An aspartate on a loop of the target, an archaeal OB domain-containing protein, sits at the centre of this site, ringed by hydrogen bonds from a nanobody binder.

Target sequence: MLFFFMNDICIHDLKPNRTIQSLTGIILRSYPLSMKFAKGRWIAFRNIVLVDDSGWILVNVWGDDATNLLRGQQLRLEKTYCFEQNGALCLTLGIYARLKICAQA

Starting nanobody: QLQLVESGGGLVQAGGSLRLSCTASGFAYMMGWFRQGPGKEREFVASIKVARGTTNYADSVKGRFTISRDNAKNTLYLQMNSLKSEDTAVYYCAALEDFSPNPRLLESEADYWGKGTRVTVSS

Co-folded model of the target and the binder:
């Protein structure tokens, strides 16, 4: 069972340059998996578009979390960082961030 | 290509209840019900956003109809209570595939439509 009202923020209300404690949404689009060079090594990378009833946001997903992300899956993101890129808001997962694919009840 | 299949229509006496179902073949951002009564234009009944379940109702059905969705089955429902003769119509399931900022599903934005299911409310 998912609880959206405790710590969840609406995507429409996100602001840049801060950590988002908790966000829940559905994958609207999952871009192809790629490899990017970062910190001296090649790391799996995928962009996704996450939606809720209020809006959408692009999410940068790195490493093992980038695998098996499919349109229609419900995700919970914790402690992700929100920033502005090319005039649009984006979330990225730092070392303390968590991504969970929500299990069915 | 998303397919929508309605079911549950039929003949019911005024004051009665009926539940419509619509099964979708895949994910849609927003789904809803429209209806077309005899000699009338098709009109909005209710819609629901899939992510958090935000609903919107036409004034004529508020308090009597409830829209809901079973995410696991990709199935949309319309529970119709306290039915009136003016609820007689062909009811259509509709879906919008992508994001929309509108609080309700607009007929002009719907990407996919079902064939409809007939509801007849007798006196």
């Amino acid at each position: 069972m998912l609880f959206f009202f405790m710590n969840d923020i609406c995507i429409h209300d996100l602001k840049p340059n801060r950590t988002i404690q908790s966000l829940t949404g559905i994958i609207l689009r999952s871009y192809p998996l790629s490899m990017k060079f970062a910190k001296g090594r090649w790391i799996a990378f995928r962009n996704i578009v996450l939606v809720d009833d209020s809006g959408w946001i692009l999410v940068n997903v790195w490493g093992d979390d980038a695998t098996n992300l499919l349109r229609g899956q419900q995700l919970r993101l914790e402690k992700t960082y929100c920033f502005e890129q090319n005039g649009a808001l984006c979330l990225t997962l730092g070392i303390y961030a968590r991504l969970k694919i929500c299990a069915q009840a | 290509q998303l397919q929508l299949v309605e079911s549950g229509g039929g003949l019911v006496q005024a004051g009665g209840s009926l539940r419509l179902s619509c099964t979708a073949s895949g994910f849609a951002y927003m789904m809803g019900w429209f209806r077309q009564g005899p000699g009338k234009e098709r009109e909005f009944v209710a819609s629901i956003k899939v992510a958090r379940g935000t609903t919107n109702y036409a004034d004529s059905v508020k308090g009597r109809f409830t829209i809901s969705r079973d995410n696991a089955k990709n199935t949309l429902y319309l529970q119709m209570n306290s039915l009136k003769s003016e609820d007689t119509a062909v009811y259509y399931c509709a879906a919008l595939e992508d994001f929309s900022p509108n609080p309700r599903l607009l007929e002009s934005e719907a990407d996919y439509w079902g064939k409809g299911t007939r509801v007849t409310v007798s006196s």

Numbering runs sequentially along each chain and follows no antibody convention. The aspartate is target Asp53. Nearby target strands present Ile26, Val51 and Trp56 for packing, and another loop carries Arg71. All structures here are computer models, and every effect on binding is predicted from them rather than measured. The starting nanobody serves as the current lead until a variant improves on it.

## Variant 1: position 106

The binder takes proline in place of Leu106, which has no consistent contact with the target. The change is predicted to be neutral and is not kept. Proline also stays clear of the target, which probably explains the indifference.

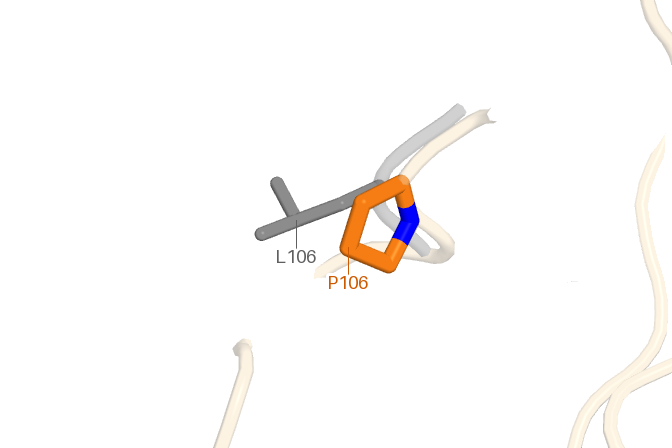
Proline (orange) in place of binder Leu106 (gray), with no target residue, blue in other close-ups, near enough to draw. Here and below, any dashes link polar atoms that lie close in one sampled model; the discussion ignores those that don't recur across predictions.

## Variant 2: position 27

This variant has glutamine in place of Phe27, a binder residue that rests against target Ile26, Arg71 and Gly72 and hydrogen bonds to Arg71 through its backbone. Predicted affinity decreases sharply, and the variant cannot be placed reliably on the target. A flexible, polar amide is probably a poor substitute for a ring lying over isoleucine and glycine.

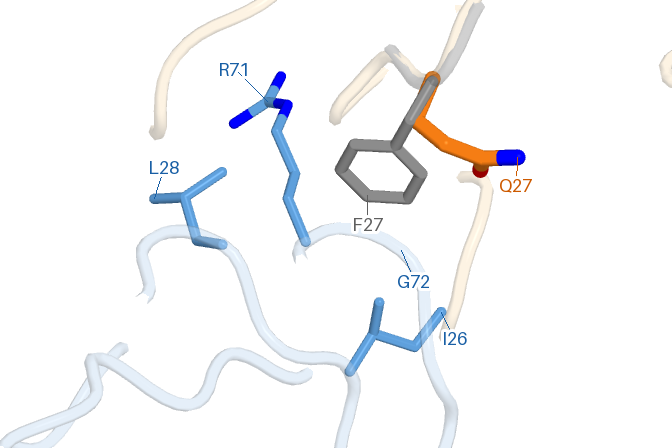
Glutamine in place of binder Phe27, overlaid on the current lead's pose beside target Ile26, Leu28, Arg71 and Gly72.

## Variant 3: position 29

Binder Tyr29 touches target Val51 and hydrogen bonds to the backbone of Asp52 and Asp53. Tryptophan in place of Tyr29 is predicted to be strongly deleterious. No dependable binding geometry emerges. Tryptophan is still aromatic, but it is wider and lacks the hydroxyl, so it likely cannot reproduce those bonds.

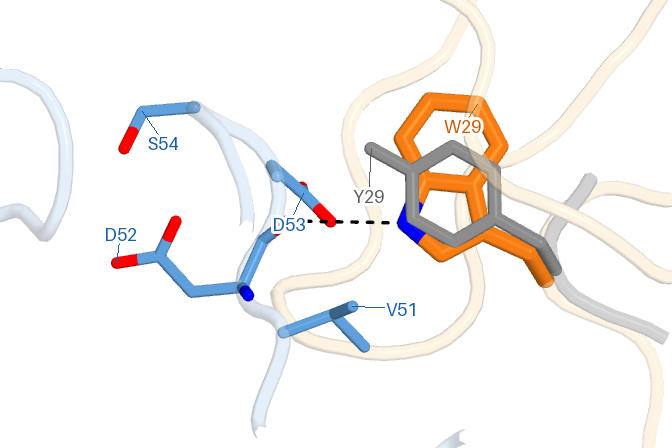
Tryptophan in place of binder Tyr29, with target Val51, Asp52, Asp53 and Ser54.

## Variant 4: position 29

Asparagine in place of Tyr29 offers a small polar group where the binder's tyrosine meets target Val51 and the adjoining backbone. Predicted affinity falls steeply, and the modelled complex is uncertain. Asparagine can hydrogen bond but is probably too short. Together with tryptophan, it suggests that the position needs both the ring's reach and the hydroxyl at its tip.

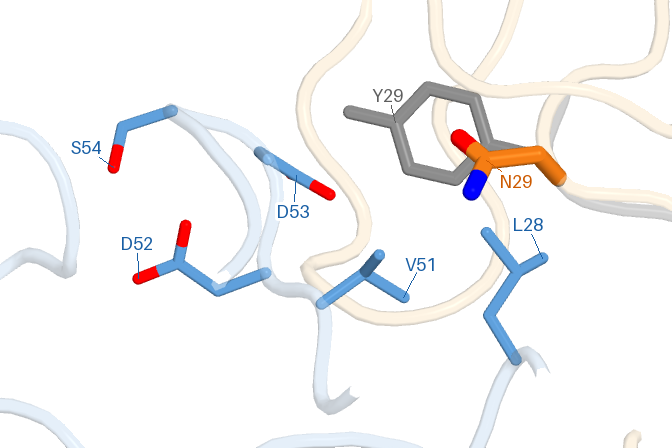
Asparagine in place of binder Tyr29, overlaid on the current lead's pose near target Leu28 and Val51 through Ser54.

## Variant 5: position 27

Here the binder has methionine in place of Phe27, the ring over target Ile26, Arg71 and Gly72. The result is a large decrease in predicted affinity, with no trustworthy pose to inspect. Since nonpolar methionine fares poorly just as glutamine does, the flat, rigid shape of phenylalanine seems to matter beyond its hydrophobicity.

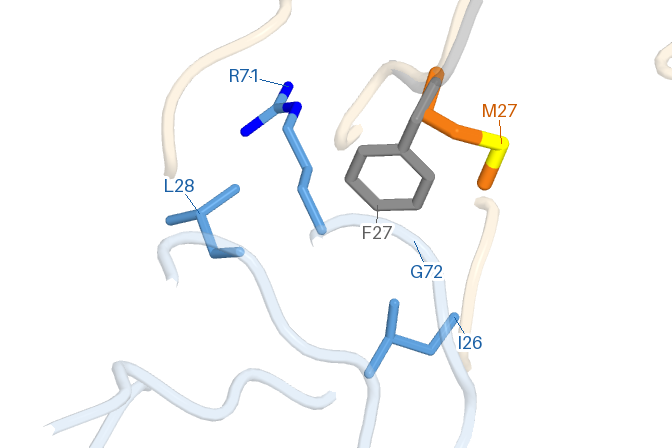
Methionine in place of binder Phe27, superimposed on the current lead's pose with target Ile26, Leu28, Arg71 and Gly72.

## Variant 6: positions 97 and 106

Two binder changes come together: arginine in place of Glu97, whose backbone hydrogen bonds to target Arg71, and proline in place of Leu106, away from the interface. The pair is predicted to be deleterious, and its contacts cannot be read with confidence. Proline alone is neutral, so suspicion falls on placing a positive charge near target Arg71, although the arginine change is not tested alone.

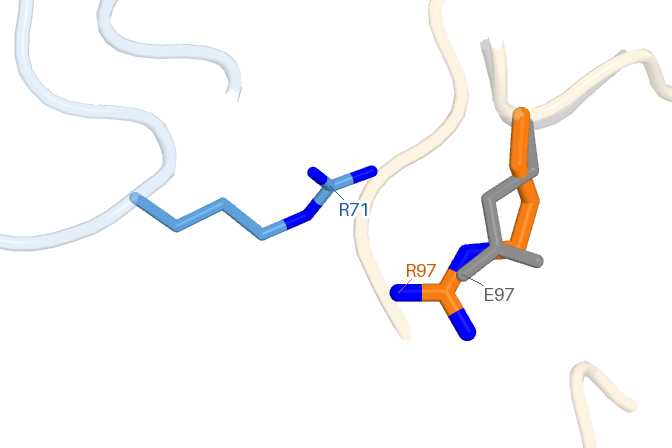
Arginine in place of binder Glu97, beside target Arg71.

## Variant 7: position 52

Binder Arg52 forms a salt bridge with target Asp52, lies against Phe4, Asp52 and Asp53, and bonds to Asp53 through its backbone. With tryptophan in place of Arg52, predicted affinity decreases greatly. The model settles on no convincing arrangement. A bulky neutral ring presumably leaves the target's paired aspartates short of a positive partner.

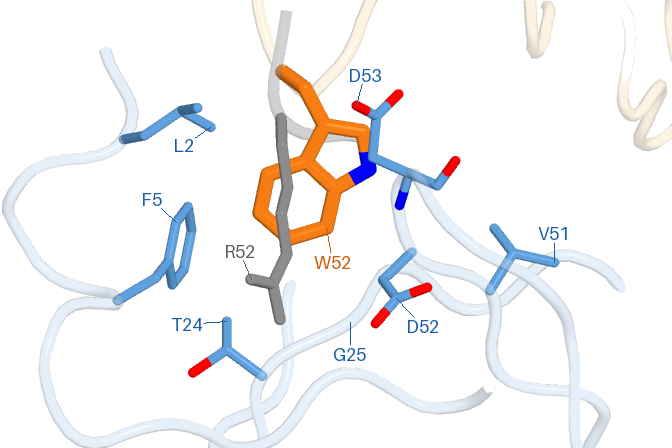
Tryptophan in place of binder Arg52, among target residues including Phe5, Thr24, Asp52 and Asp53.

## Variant 8: positions 51 and 97

The binder receives isoleucine in place of Ala51 and phenylalanine in place of Glu97. The alanine nestles against target Ile26 and Asp52 with a backbone hydrogen bond to Asp53, while the glutamate's backbone bonds to target Arg71. Predicted affinity decreases, and the binder's placement is doubtful. Crowding at position 51 or loss of charge at 97 could be responsible, and this variant cannot separate them.

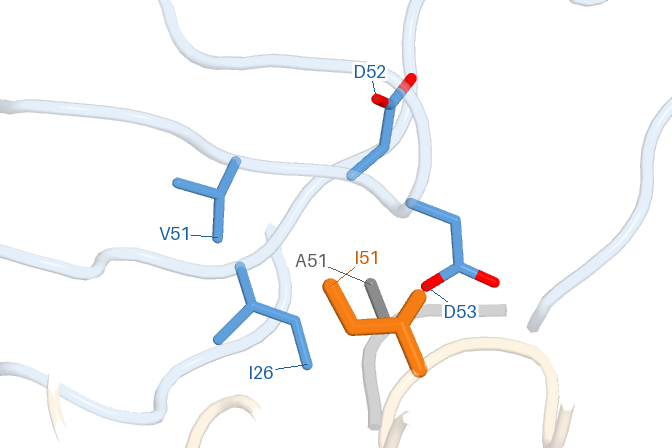
Isoleucine in place of binder Ala51, with target Ile26, Val51, Asp52 and Asp53.

## Variant 9: position 99

Histidine in place of Phe99 alters the binder ring that covers target Ser54, Gly55 and Trp56. It is predicted to be highly deleterious, leaving no reliable picture of the interface. Glycine exposes flat backbone that suits an aromatic face, and the smaller, more polar imidazole probably covers it less well.

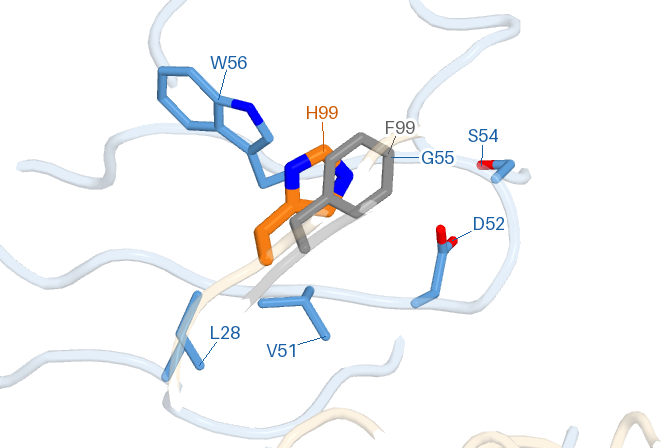
Histidine in place of binder Phe99, near target residues including Ser54, Gly55 and Trp56.

## Variant 10: position 99

The same target patch, Ser54 through Trp56, now faces serine in place of the binder's Phe99. Predicted affinity drops heavily, and the new contacts are unresolved. Serine removes the ring altogether, so both changes here point to a need for broad nonpolar coverage.

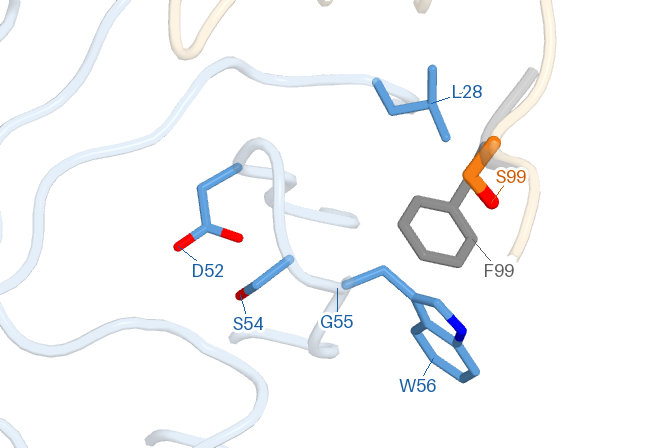
Serine in place of binder Phe99, overlaid on the current lead's pose with target Leu28, Asp52, Ser54, Gly55 and Trp56.

## Variant 11: position 51

Isoleucine in place of Ala51 now appears alone, at the binder position touching target Ile26, Asp52 and Asp53. The change is predicted to be deleterious, and no pose is well supported. The branched side chain may be too bulky so close to the Asp53 loop. It could account for variant 8, leaving the effect of phenylalanine at 97 unknown.

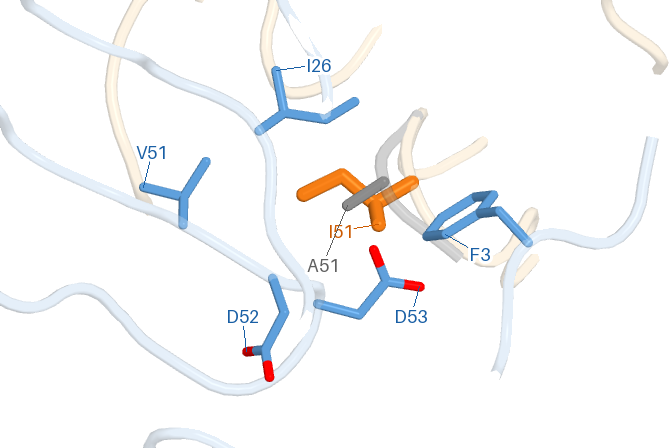
Isoleucine in place of binder Ala51, with target Phe3, Ile26, Val51, Asp52 and Asp53.

## Variant 12: position 51

This variant puts proline in place of Ala51, whose methyl group meets target Ile26 and Asp52 and whose backbone bonds to Asp53. Predicted affinity increases, and the variant becomes the current lead.

Binder Pro51 keeps both packing contacts and adds target Phe4. It loses the hydrogen bond, consistent with proline having no amide hydrogen, but neighbouring binder Val50 now touches target Ile26 and forms a backbone-to-backbone bond with Asp53. The compact ring may hold the binder loop in a shape that fits without the bulk of isoleucine.

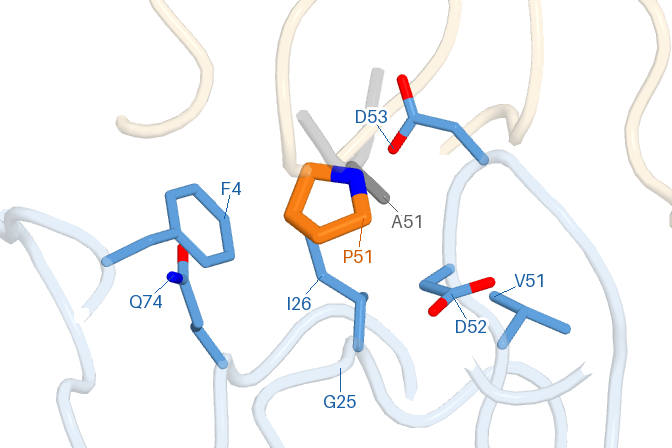
Proline in place of binder Ala51, among target residues including Phe4, Ile26, Asp52 and Asp53.

## Variant 13: position 102

The current lead, carrying Pro51, takes alanine in place of Asn102, a residue with no persistent target contact. The change is predicted to be beneficial and is carried forward. Alanine makes no lasting contact either, and binder Val50 loses its recently gained packing and hydrogen bond. The contacts do not explain this gain.

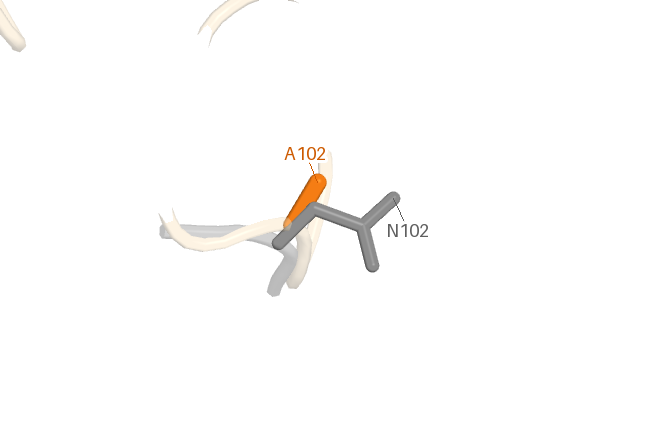
Alanine in place of binder Asn102, with no target residue close enough to show.

## Variant 14: positions 50 and 97

The binder changes are isoleucine in place of Val50, which only grazes target Ile26, and tyrosine in place of Glu97, whose backbone bonds to target Arg71. Together they increase predicted affinity, and both join Pro51 and Ala102 in the current lead.

Binder Ile50 has no regular target contact. Tyr97 keeps the backbone bond, adds a side-chain hydrogen bond to target Arg71 and packs against it. Aromatic rings pair well with arginine's flat, charged end, making tyrosine a plausible contributor, but neither change is isolated.

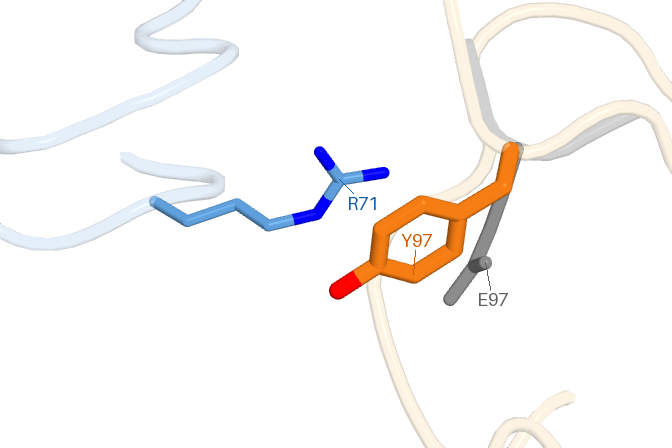
Tyrosine in place of binder Glu97, beside target Arg71.

## Variant 15: positions 50 and 51

Phenylalanine in place of Ile50 accompanies arginine in place of Pro51. In the current lead, the isoleucine stays off the target while the proline sits against target Ile26 and Asp52. The combination is predicted to be severely deleterious and yields no credible pose. Two large side chains may distort this binder loop despite arginine's favourable charge, though their shares are unknown.

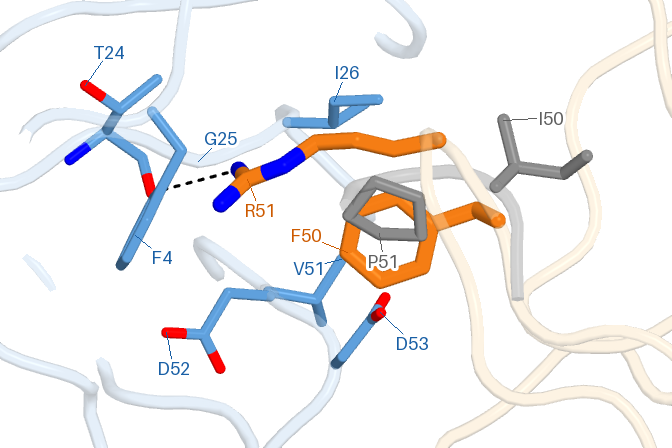
Arginine in place of binder Pro51 and phenylalanine in place of Ile50, near target residues including Ile26, Asp52 and Asp53.

## Variant 16: position 51

Leucine in place of Pro51 sets a longer nonpolar side chain where the binder meets target Ile26 and Asp52. Predicted affinity decreases sharply, so proline stays.

Leucine keeps those contacts, reaches target Thr24 and restores the backbone bond to Asp53, while binder Ile50 now touches target Ile26. Binder Arg52, however, stops packing against target Asp52. The added contacts do not explain a loss this large. Extra bulk may disturb Arg52, and the loop may miss proline's rigidity.

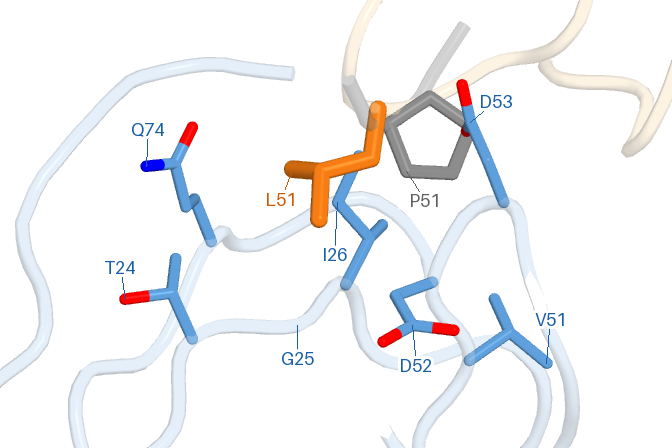
Leucine in place of binder Pro51, among target residues including Thr24, Ile26, Asp52 and Asp53.

## The resulting design

The best design is variant 14, with isoleucine in place of Val50, proline in place of Ala51, tyrosine in place of Glu97 and alanine in place of Asn102.

Its sequence: QLQLVESGGGLVQAGGSLRLSCTASGFAYMMGWFRQGPGKEREFVASIKIPRGTTNYADSVKGRFTISRDNAKNTLYLQMNSLKSEDTAVYYCAALYDFSPAPRLLESEADYWGKGTRVTVSS

Its predicted affinity is far above that of the start, and its interface is modelled with moderate confidence. Some unchanged binder residues also gain contacts: Asp98 forms a salt bridge with target Arg29, Arg52 bonds to the backbone of target Thr24, and Phe99 reaches target Val51.

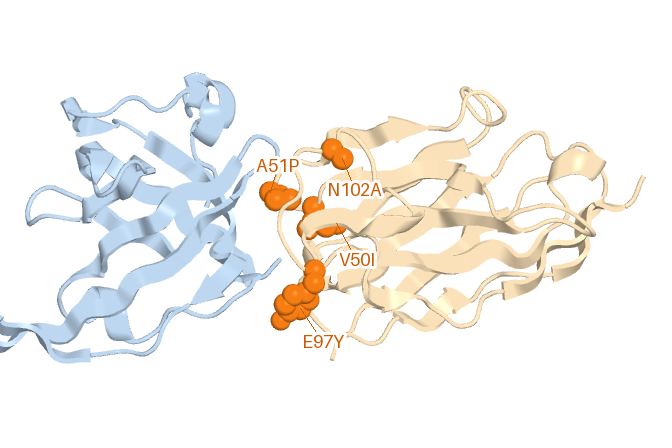
The whole final complex, with the target pale blue, the binder pale orange and side chains that differ from the start as orange spheres.

## What this target wants

The predictions favour a binder that surrounds target Asp53 with hydrogen bonds and covers the neighbouring strands with aromatic rings. Binder Tyr29, Lys49, Arg52, Gly53 and Thr54 supply those bonds, though only Tyr29 and Arg52 are tested. Position 29 appears to need tyrosine's reach and hydroxyl, and position 52 a positive charge for target Asp52. Phenylalanine is preferred at binder position 27, over target Ile26 and Gly72, and at 99, over target Gly55 and Trp56.

Binder position 51 favours a compact residue, with proline ahead of alanine. Tyr97 against target Arg71 is favoured in combination with Ile50, and Ala102 helps for reasons the contacts do not reveal. The predictions argue against bulky side chains at 51, smaller or more polar replacements for either phenylalanine, giving up Tyr29 or Arg52 and, more tentatively, a positive charge at 97.